Designing a minibinder for a DUF721 domain-containing protein

The starting design is a 79-residue minibinder that lays its first and fourth helices against a helical surface of its target, a DUF721 domain-containing protein from the Patescibacteria group. All structures and binding outcomes here are computed predictions, and none comes from an experiment.

Target sequence: MSWTSISWVIPKKIKQFGIERLFQFSDLKNEWDAILAKTAGDKFKNKSKPINLKNEVLVVDCLNSVWANELRLREIRILEEIKNKNSQLKINKISFIS

Starting design: SKLADIVQLAIASIRYLRNKYGADDPKSRRVRRQLRRLIRRIERNPDESLAERYKREIRRIIRQMGNPPMFEIVLRLLQ

Structure prediction before any mutation:
């Protein structure tokens, strides 16, 4: 099993409300596998991770195209659970990449 | 300035903790109160030579919440 290697870069210049967004995204990353377990099933553990949030699109890096396709089928349920747990994040679409 | 960055981090932390745990959570309320006191002390005596001391203090205050995911962000921003 292998992951697409994507590096996170945390900006060194931060404005106050950009800091809050970083905190909220860190929460989402930490909760991601629990969200998938509730909405899609335990089999999705460690098969994907959020890597970016831009323009209200959550970018999720998936282990391969099979897992990406499986998650795309469940996007609506996943979005609902994200909103339940992270009401401050504005996300209206998930881009599953592999 | 270093002090301004510290104050901005403290303010962002207060808002985040209030939203995440609610206004009335006892632990979050204590931590938010300590962060507000830190901001007030900095504003009353804005001495940049004390910046490293204030960085250590804000880390200690936020650590009282345990190791929340936001703590890694706090550590990086205080570098």
């Amino acid at each position: 099993m292998s992951w697409t290697s994507i590096s996170w870069v945390i900006p060194k210049k931060i404005k106050q409300f950009g800091i809050e967004r970083l905190f909220q995204f860190s929460d989402l990353k930490n909760e991601w596998d629990a969200i998938l377990a509730k909405t899609a099933g335990d089999k999705f553990k460690n098969k994907s991770k959020p890597i970016n949030l831009k323009n209200e699109v959550l970018v999720v890096d998936c282990l391969n195209s099979v897992w990406a396709n499986e998650l795309r089928l469940r996007e609506i349920r996943i979005l609902e659970e994200i909103k339940n747990k992270n009401s401050q994040l504005k996300i209206n679409k998930i881009s599953f990449i592999s | 300035s270093k002090l301004a960055d510290i104050v901005q981090l403290a303010i962002a932390s207060i808002r985040y903790l209030r939203n995440k745990y609610g206004a009335d959570d006892p632990k979050s309320r204590r931590v938010r109160r300590q962060l507000r006191r830190l901001i007030r002390r900095i504003e009353r005596n804005p001495d940049e030579s004390l910046a490293e001391r204030y960085k250590r203090e804000i880390r200690r205050i936020i650590r009282q919440m345990g190791n929340p995911p936001m703590f890694e962000i706090v550590l990086r921003l205080l570098q």

On the binder's first helix, Gln8 and Ile11 touch target Gln16, Ala12 meets target Ile19, and Arg15 pairs with target Glu20. Binder Tyr16 spans target Phe23 and Asp27, and binder Lys20 forms a salt bridge with that aspartate. From the fourth helix, Met70, Ile73, Val74 and Leu77 cover a hydrophobic patch made of target Ile19, Leu22 and Phe23, while Pro69 rests against target Ser26 and Asn30. This design is the current lead until a candidate improves on it.

1. Binder Ala12, in the first helix, sits against target Ile19. Does changing alanine 12 to tyrosine make the association less stable? Prediction: Yes, far less stable, and alanine stays. The candidate cannot be placed reliably on the target. A likely reason is that an aromatic ring does not fit where a methyl group sat.

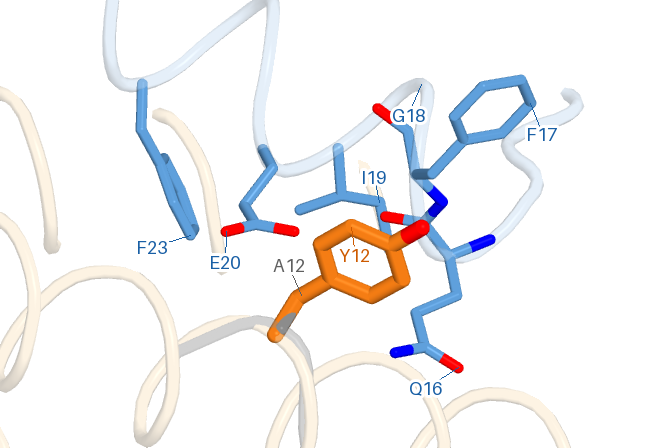
Alanine 12 to tyrosine, laid onto the lead's pose, with the old side chain gray, the new one orange and target residues, including Gln16, Ile19 and Glu20, blue. In every panel, a dashed line is a polar contact in that particular model; the text counts only contacts that most of the models share.

2. Binder Tyr16 lies against target Phe23 and Asp27 and hydrogen-bonds to the latter. Would changing tyrosine 16 to phenylalanine strengthen the grip? Prediction: No, computed binding stays roughly where it was, and the lead is unchanged. The ring keeps both neighbours and reaches target Gln24, while binder Lys20 settles against Asp27 and gains a salt bridge to target Glu31. These gains may offset the lost hydrogen bond.

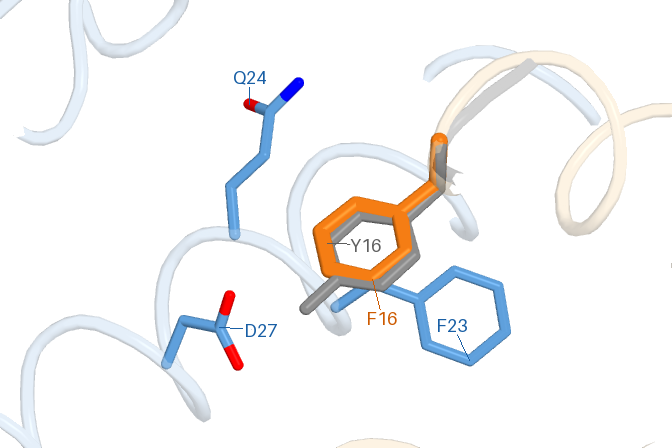
Tyrosine 16 to phenylalanine, with the old binder laid onto the new pose, beside target Phe23, Gln24 and Asp27.

3. Binder Met70, in the fourth helix, touches target Phe23. What does changing methionine 70 to histidine mean for target engagement? Prediction: Probably weaker engagement, so methionine is kept. Histidine still meets Phe23, and binder Lys20 gains a salt bridge to target Glu31, but packing is lost between binder Arg15 and target Glu20, and between binder Pro69 and target Ser26 and Asn30. A rigid, polar ring may seat the binder less snugly than flexible methionine.

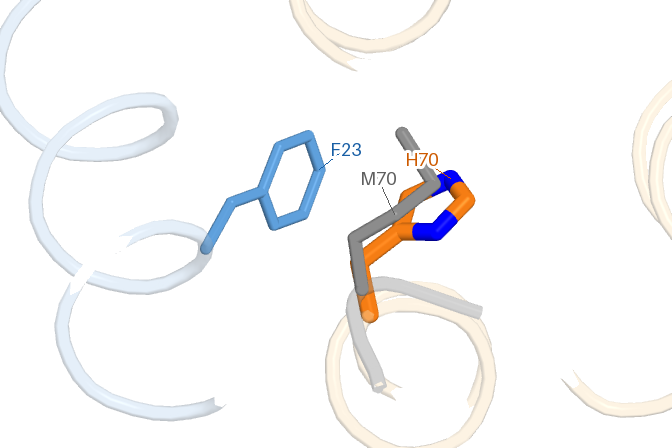
Methionine 70 to histidine, beside target Phe23.

4. Does changing tyrosine 16 to glutamate, which removes the binder's ring from target Phe23 and Asp27, reduce binding? Prediction: Yes, it greatly reduces modelled binding, and the change is dropped. No dependable bound arrangement emerges. Glutamate would give up aromatic packing and bring a negative charge close to Asp27, both plausible costs.

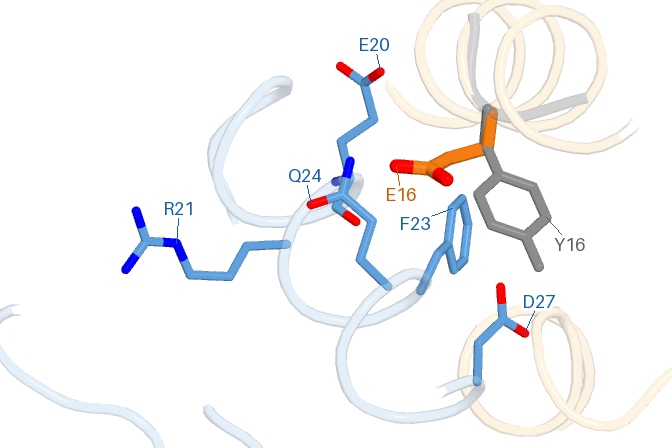
Tyrosine 16 to glutamate, laid onto the lead's pose near target Glu20, Phe23 and Asp27.

5. Binder Arg41, in the second helix, has no lasting contact with the target. Does changing arginine 41 to serine favour binding or disfavour it? Prediction: Neither, it seems, and the lead stands. Serine makes no steady contact either, probably because this position lies away from the interface.

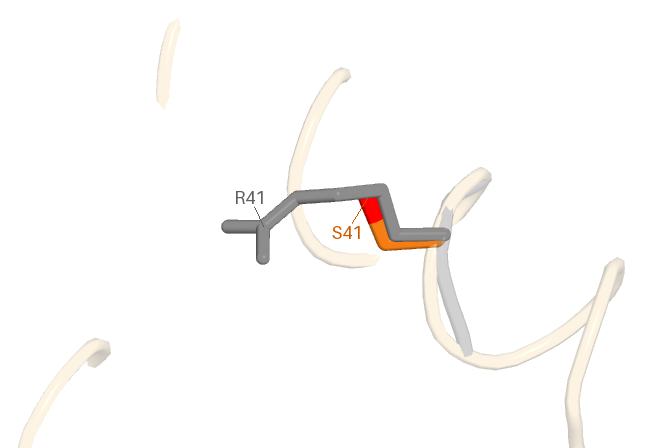
Arginine 41 to serine, with the old binder laid onto the new pose and no target residue near enough to draw.

6. Does changing alanine 12 to methionine, placing a flexible hydrophobic chain where the binder meets target Ile19, destabilize the association? Prediction: Yes, it becomes far less stable, and alanine remains. The binder's position on the target is left uncertain. Together with the tyrosine result, this suggests that space is the constraint, even for a side chain that can bend.

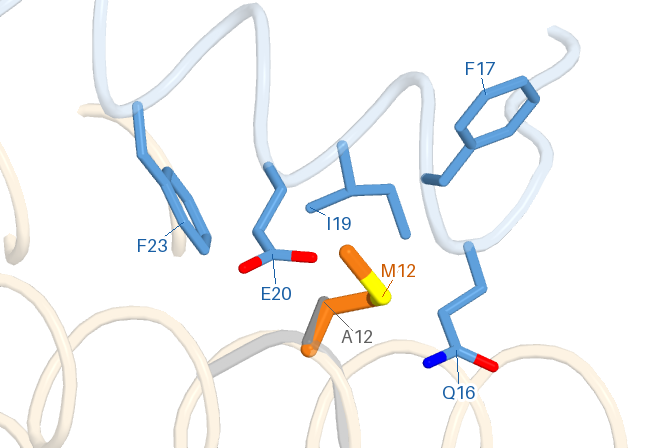
Alanine 12 to methionine, laid onto the lead's pose near target Gln16, Ile19 and Phe23.

7. Binder Arg76 belongs to the fourth helix but does not consistently touch the target. Would changing arginine 76 to lysine tighten the grip? Prediction: No, expected binding is about the same, and arginine is retained. Lysine also finds no steady partner, although binder Ile73 now touches target Ser26. Exchanging positive side chains outside the contact surface apparently matters little.

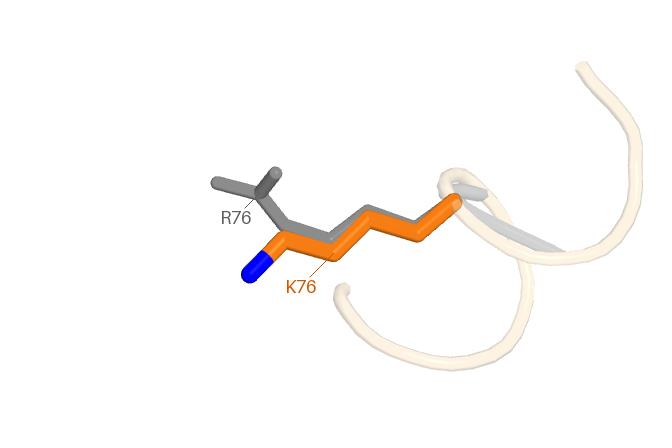
Arginine 76 to lysine, with the old binder laid onto the new pose and no target residue close enough to show.

8. Binder Ile73 rests on target Leu22 and Phe23. How does changing isoleucine 73 to aspartate affect engagement? Prediction: Probably much weaker engagement, so isoleucine stays. The candidate has no convincing placement, presumably because burying a carboxylate against these hydrophobic residues would strip away its water without supplying a polar partner.

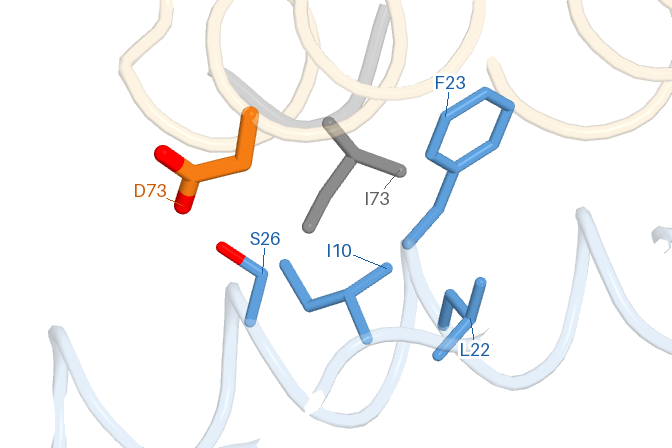
Isoleucine 73 to aspartate, laid onto the lead's pose near target Leu22, Phe23 and Ser26.

9. Binder Lys20, late in the first helix, forms a salt bridge with target Asp27. Does changing lysine 20 to glycine reduce binding? Prediction: Yes, computed binding falls sharply, and lysine is kept. The complex is too uncertain to read contacts from. Glycine removes the charge and may also loosen the helix, and this candidate cannot separate those effects.

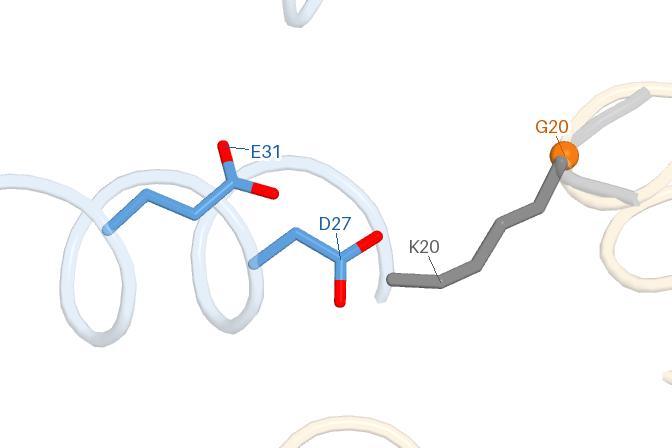
Lysine 20 to glycine, laid onto the lead's pose near target Asp27 and Glu31.

10. Does changing tyrosine 16 to glutamine, offering target Phe23 and Asp27 a neutral amide in place of the ring, favour binding or disfavour it? Prediction: It strongly disfavours it, and tyrosine remains. No clear binding geometry is found. Since uncharged glutamine also fares badly, repulsion is unlikely to be the whole explanation for glutamate, and the missing ring looks like the shared cause.

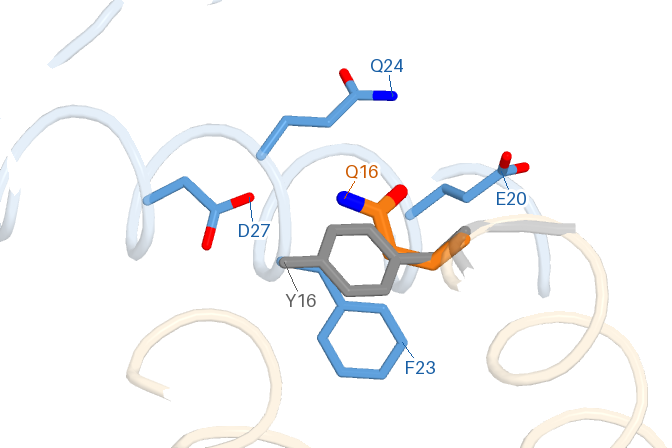
Tyrosine 16 to glutamine, laid onto the lead's pose near target Phe23, Gln24 and Asp27.

11. Binder Gln8, in the first helix, touches target Gln16. Does changing glutamine 8 to isoleucine make the association less stable? Prediction: No, the modelled association becomes far more stable, and this candidate becomes the current lead. Ile8 keeps the contact with Gln16 and also lies against target Lys12 and Lys15. These residues have polar tips but hydrocarbon stems, which probably give isoleucine a good surface to pack against.

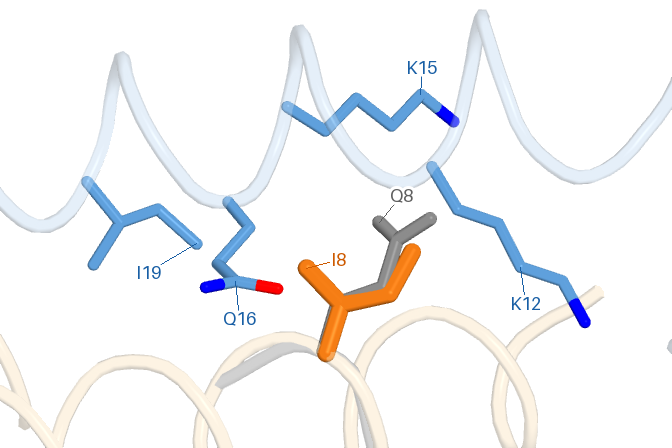
Glutamine 8 to isoleucine, with the old binder laid onto the new pose, beside target Lys12, Lys15 and Gln16.

12. Binder Pro69, in the fourth helix, presses against target Ser26 and Asn30, with a backbone hydrogen bond to Ser26. Would changing proline 69 to glycine strengthen the grip? Prediction: Yes, it strengthens computed binding, and Gly69 joins Ile8 in the current lead. Glycine only grazes those residues, so the contacts do not explain the gain. Less bulk or a freer backbone may let the helix settle better.

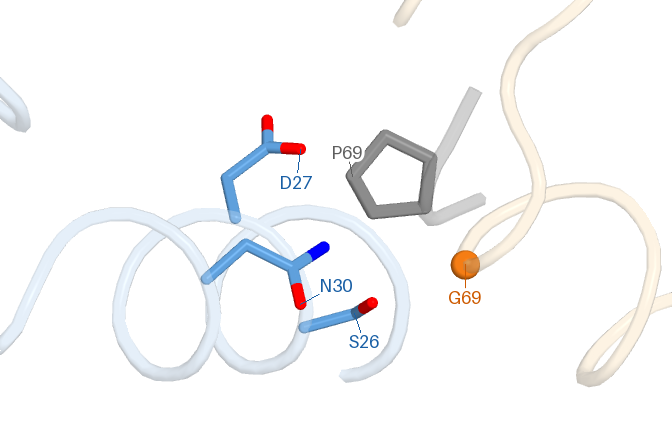
Proline 69 to glycine, beside target Ser26, Asp27 and Asn30.

13. Binder Gly69 hardly reaches target Ser26 and Asn30. What follows for engagement from changing glycine 69 to threonine? Prediction: Probably weaker engagement, so glycine is carried forward. Threonine hydrogen-bonds to both residues, but such bonds may only replace ones made with water. Its branched side chain could also restore some of the crowding or stiffness of proline.

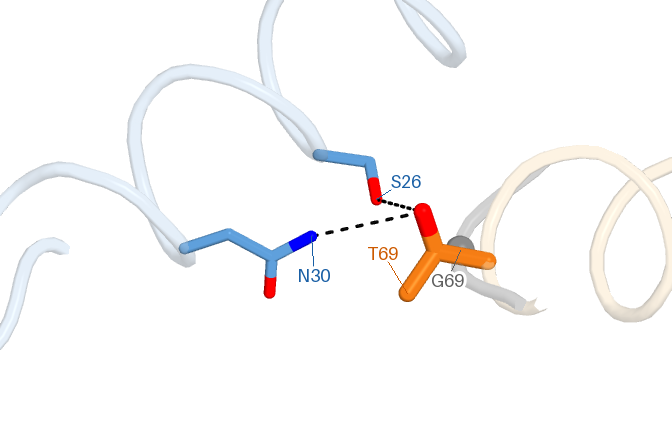
Glycine 69 to threonine, beside target Ser26 and Asn30.

14. Binder Arg15, in the first helix, lies along target Glu20 and forms a salt bridge with it. Does changing arginine 15 to threonine reduce binding? Prediction: No, modelled binding holds, though without a gain the lead keeps arginine. Threonine still touches Glu20 but cannot pair with its charge, suggesting that this salt bridge adds little overall.

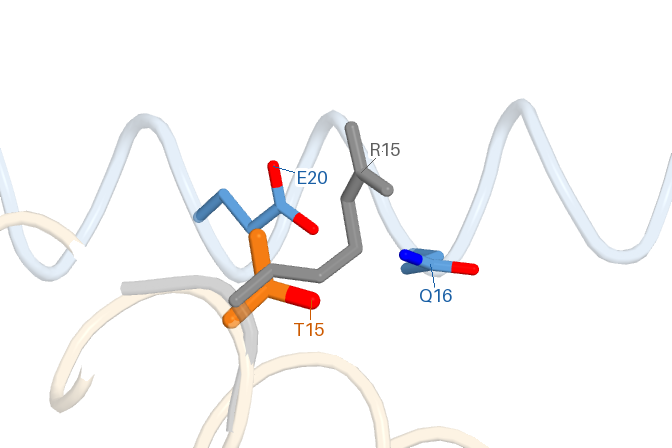
Arginine 15 to threonine, beside target Gln16 and Glu20.

15. In the current lead, binder Asp5, early in the first helix, forms a salt bridge with target Lys15. Does changing aspartate 5 to tyrosine favour binding or disfavour it? Prediction: It heavily disfavours it, and aspartate stays. No trustworthy complex results. The lost charge pairing may contribute, but the starting design sits on the target without that bridge, so tyrosine's bulk may matter too.

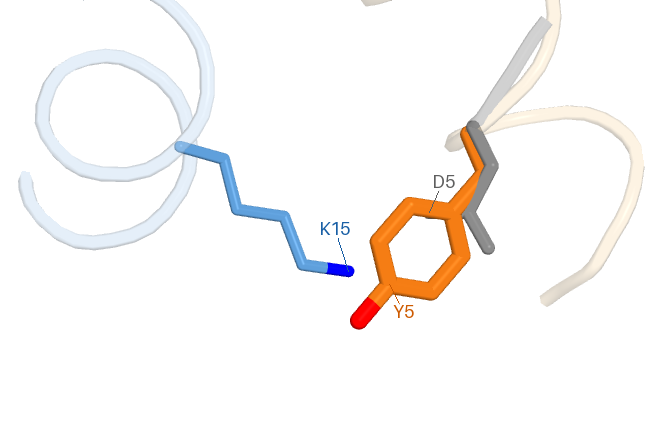
Aspartate 5 to tyrosine, laid onto the lead's pose near target Lys15.

16. Binder Lys20 now leans against target Asp27 as well as pairing with its charge. Does changing lysine 20 to histidine make the association less stable? Prediction: Yes, it becomes less stable, and lysine remains. Histidine makes a hydrogen bond to Asp27 in place of the salt bridge. Being shorter and mostly uncharged, it seems only a partial substitute.

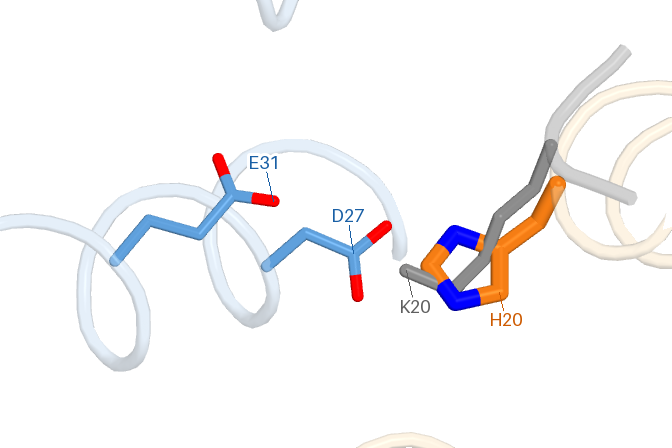
Lysine 20 to histidine, beside target Asp27 and Glu31.

17. Binder Tyr16 still touches target Phe23 and hydrogen-bonds to target Asp27. With Ile8 and Gly69 in place, would changing tyrosine 16 to phenylalanine strengthen the grip? Prediction: No, it weakens the computed grip, and tyrosine is kept. Phenylalanine meets target Phe23, Gln24 and Asp27 without the hydrogen bond. Elsewhere, binder Ser13 reaches Phe23, binder Lys20 pairs with target Glu31, and binder Asn67 hydrogen-bonds to Asp27. The same change is neutral in the starting design, so the hydroxyl's value may depend on the surrounding sequence, although the contacts do not show why.

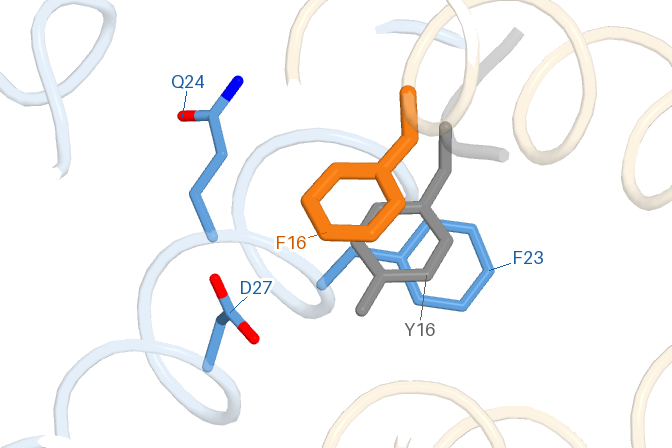
Tyrosine 16 to phenylalanine, beside target Phe23, Gln24 and Asp27.

18. Binder Ile73 continues to cover target Leu22 and Phe23. What is the consequence for engagement of changing isoleucine 73 to lysine? Prediction: Probably much weaker engagement, and the lead stands. The candidate finds no well-defined place on the target. With aspartate also faring badly here, the patch appears to reject charge of either sign.

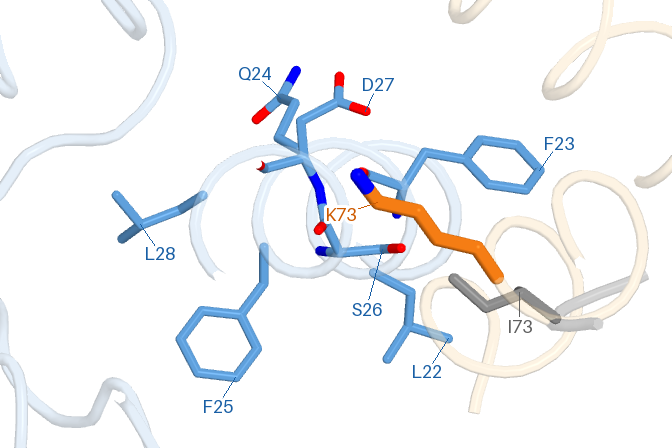
Isoleucine 73 to lysine, laid onto the lead's pose near target Leu22, Phe23 and Ser26.

The best design in the series carries glutamine 8 to isoleucine and proline 69 to glycine. It is predicted to bind far better than the starting design, and its interface is modelled with confidence.

Final design: SKLADIVILAIASIRYLRNKYGADDPKSRRVRRQLRRLIRRIERNPDESLAERYKREIRRIIRQMGNPGMFEIVLRLLQ

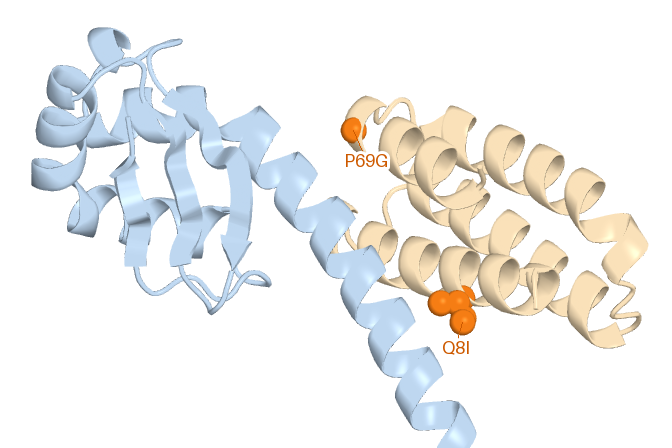
The whole final complex, with the target pale blue, the binder pale orange and the side chains that differ from the start as orange spheres.

Against this target, the predictions favour a hydrophobic centre covering target Ile19, Leu22 and Phe23. Binder Met70 and Ile73 serve it better than the polar or charged replacements tried, and Leu9, Val74 and Leu77 also contact it, though no candidate varies them. Along the binder's first helix, the preference is for isoleucine at position 8 against the stems of target Lys12, Lys15 and Gln16, a small residue at 12, and an aromatic ring at 16, preferably tyrosine with its hydrogen bond to target Asp27.

Around that centre, the predictions favour binder Asp5 opposite target Lys15, binder Lys20 opposite target Asp27, and glycine at binder position 69. Binder positions 15, 41 and 76 tolerate the changes tried. The things to avoid are bulk at 12, a non-aromatic residue at 16, charge at 73, histidine at 70, tyrosine at 5, loss of the positive side chain at 20, and proline or threonine at 69 despite their extra contacts.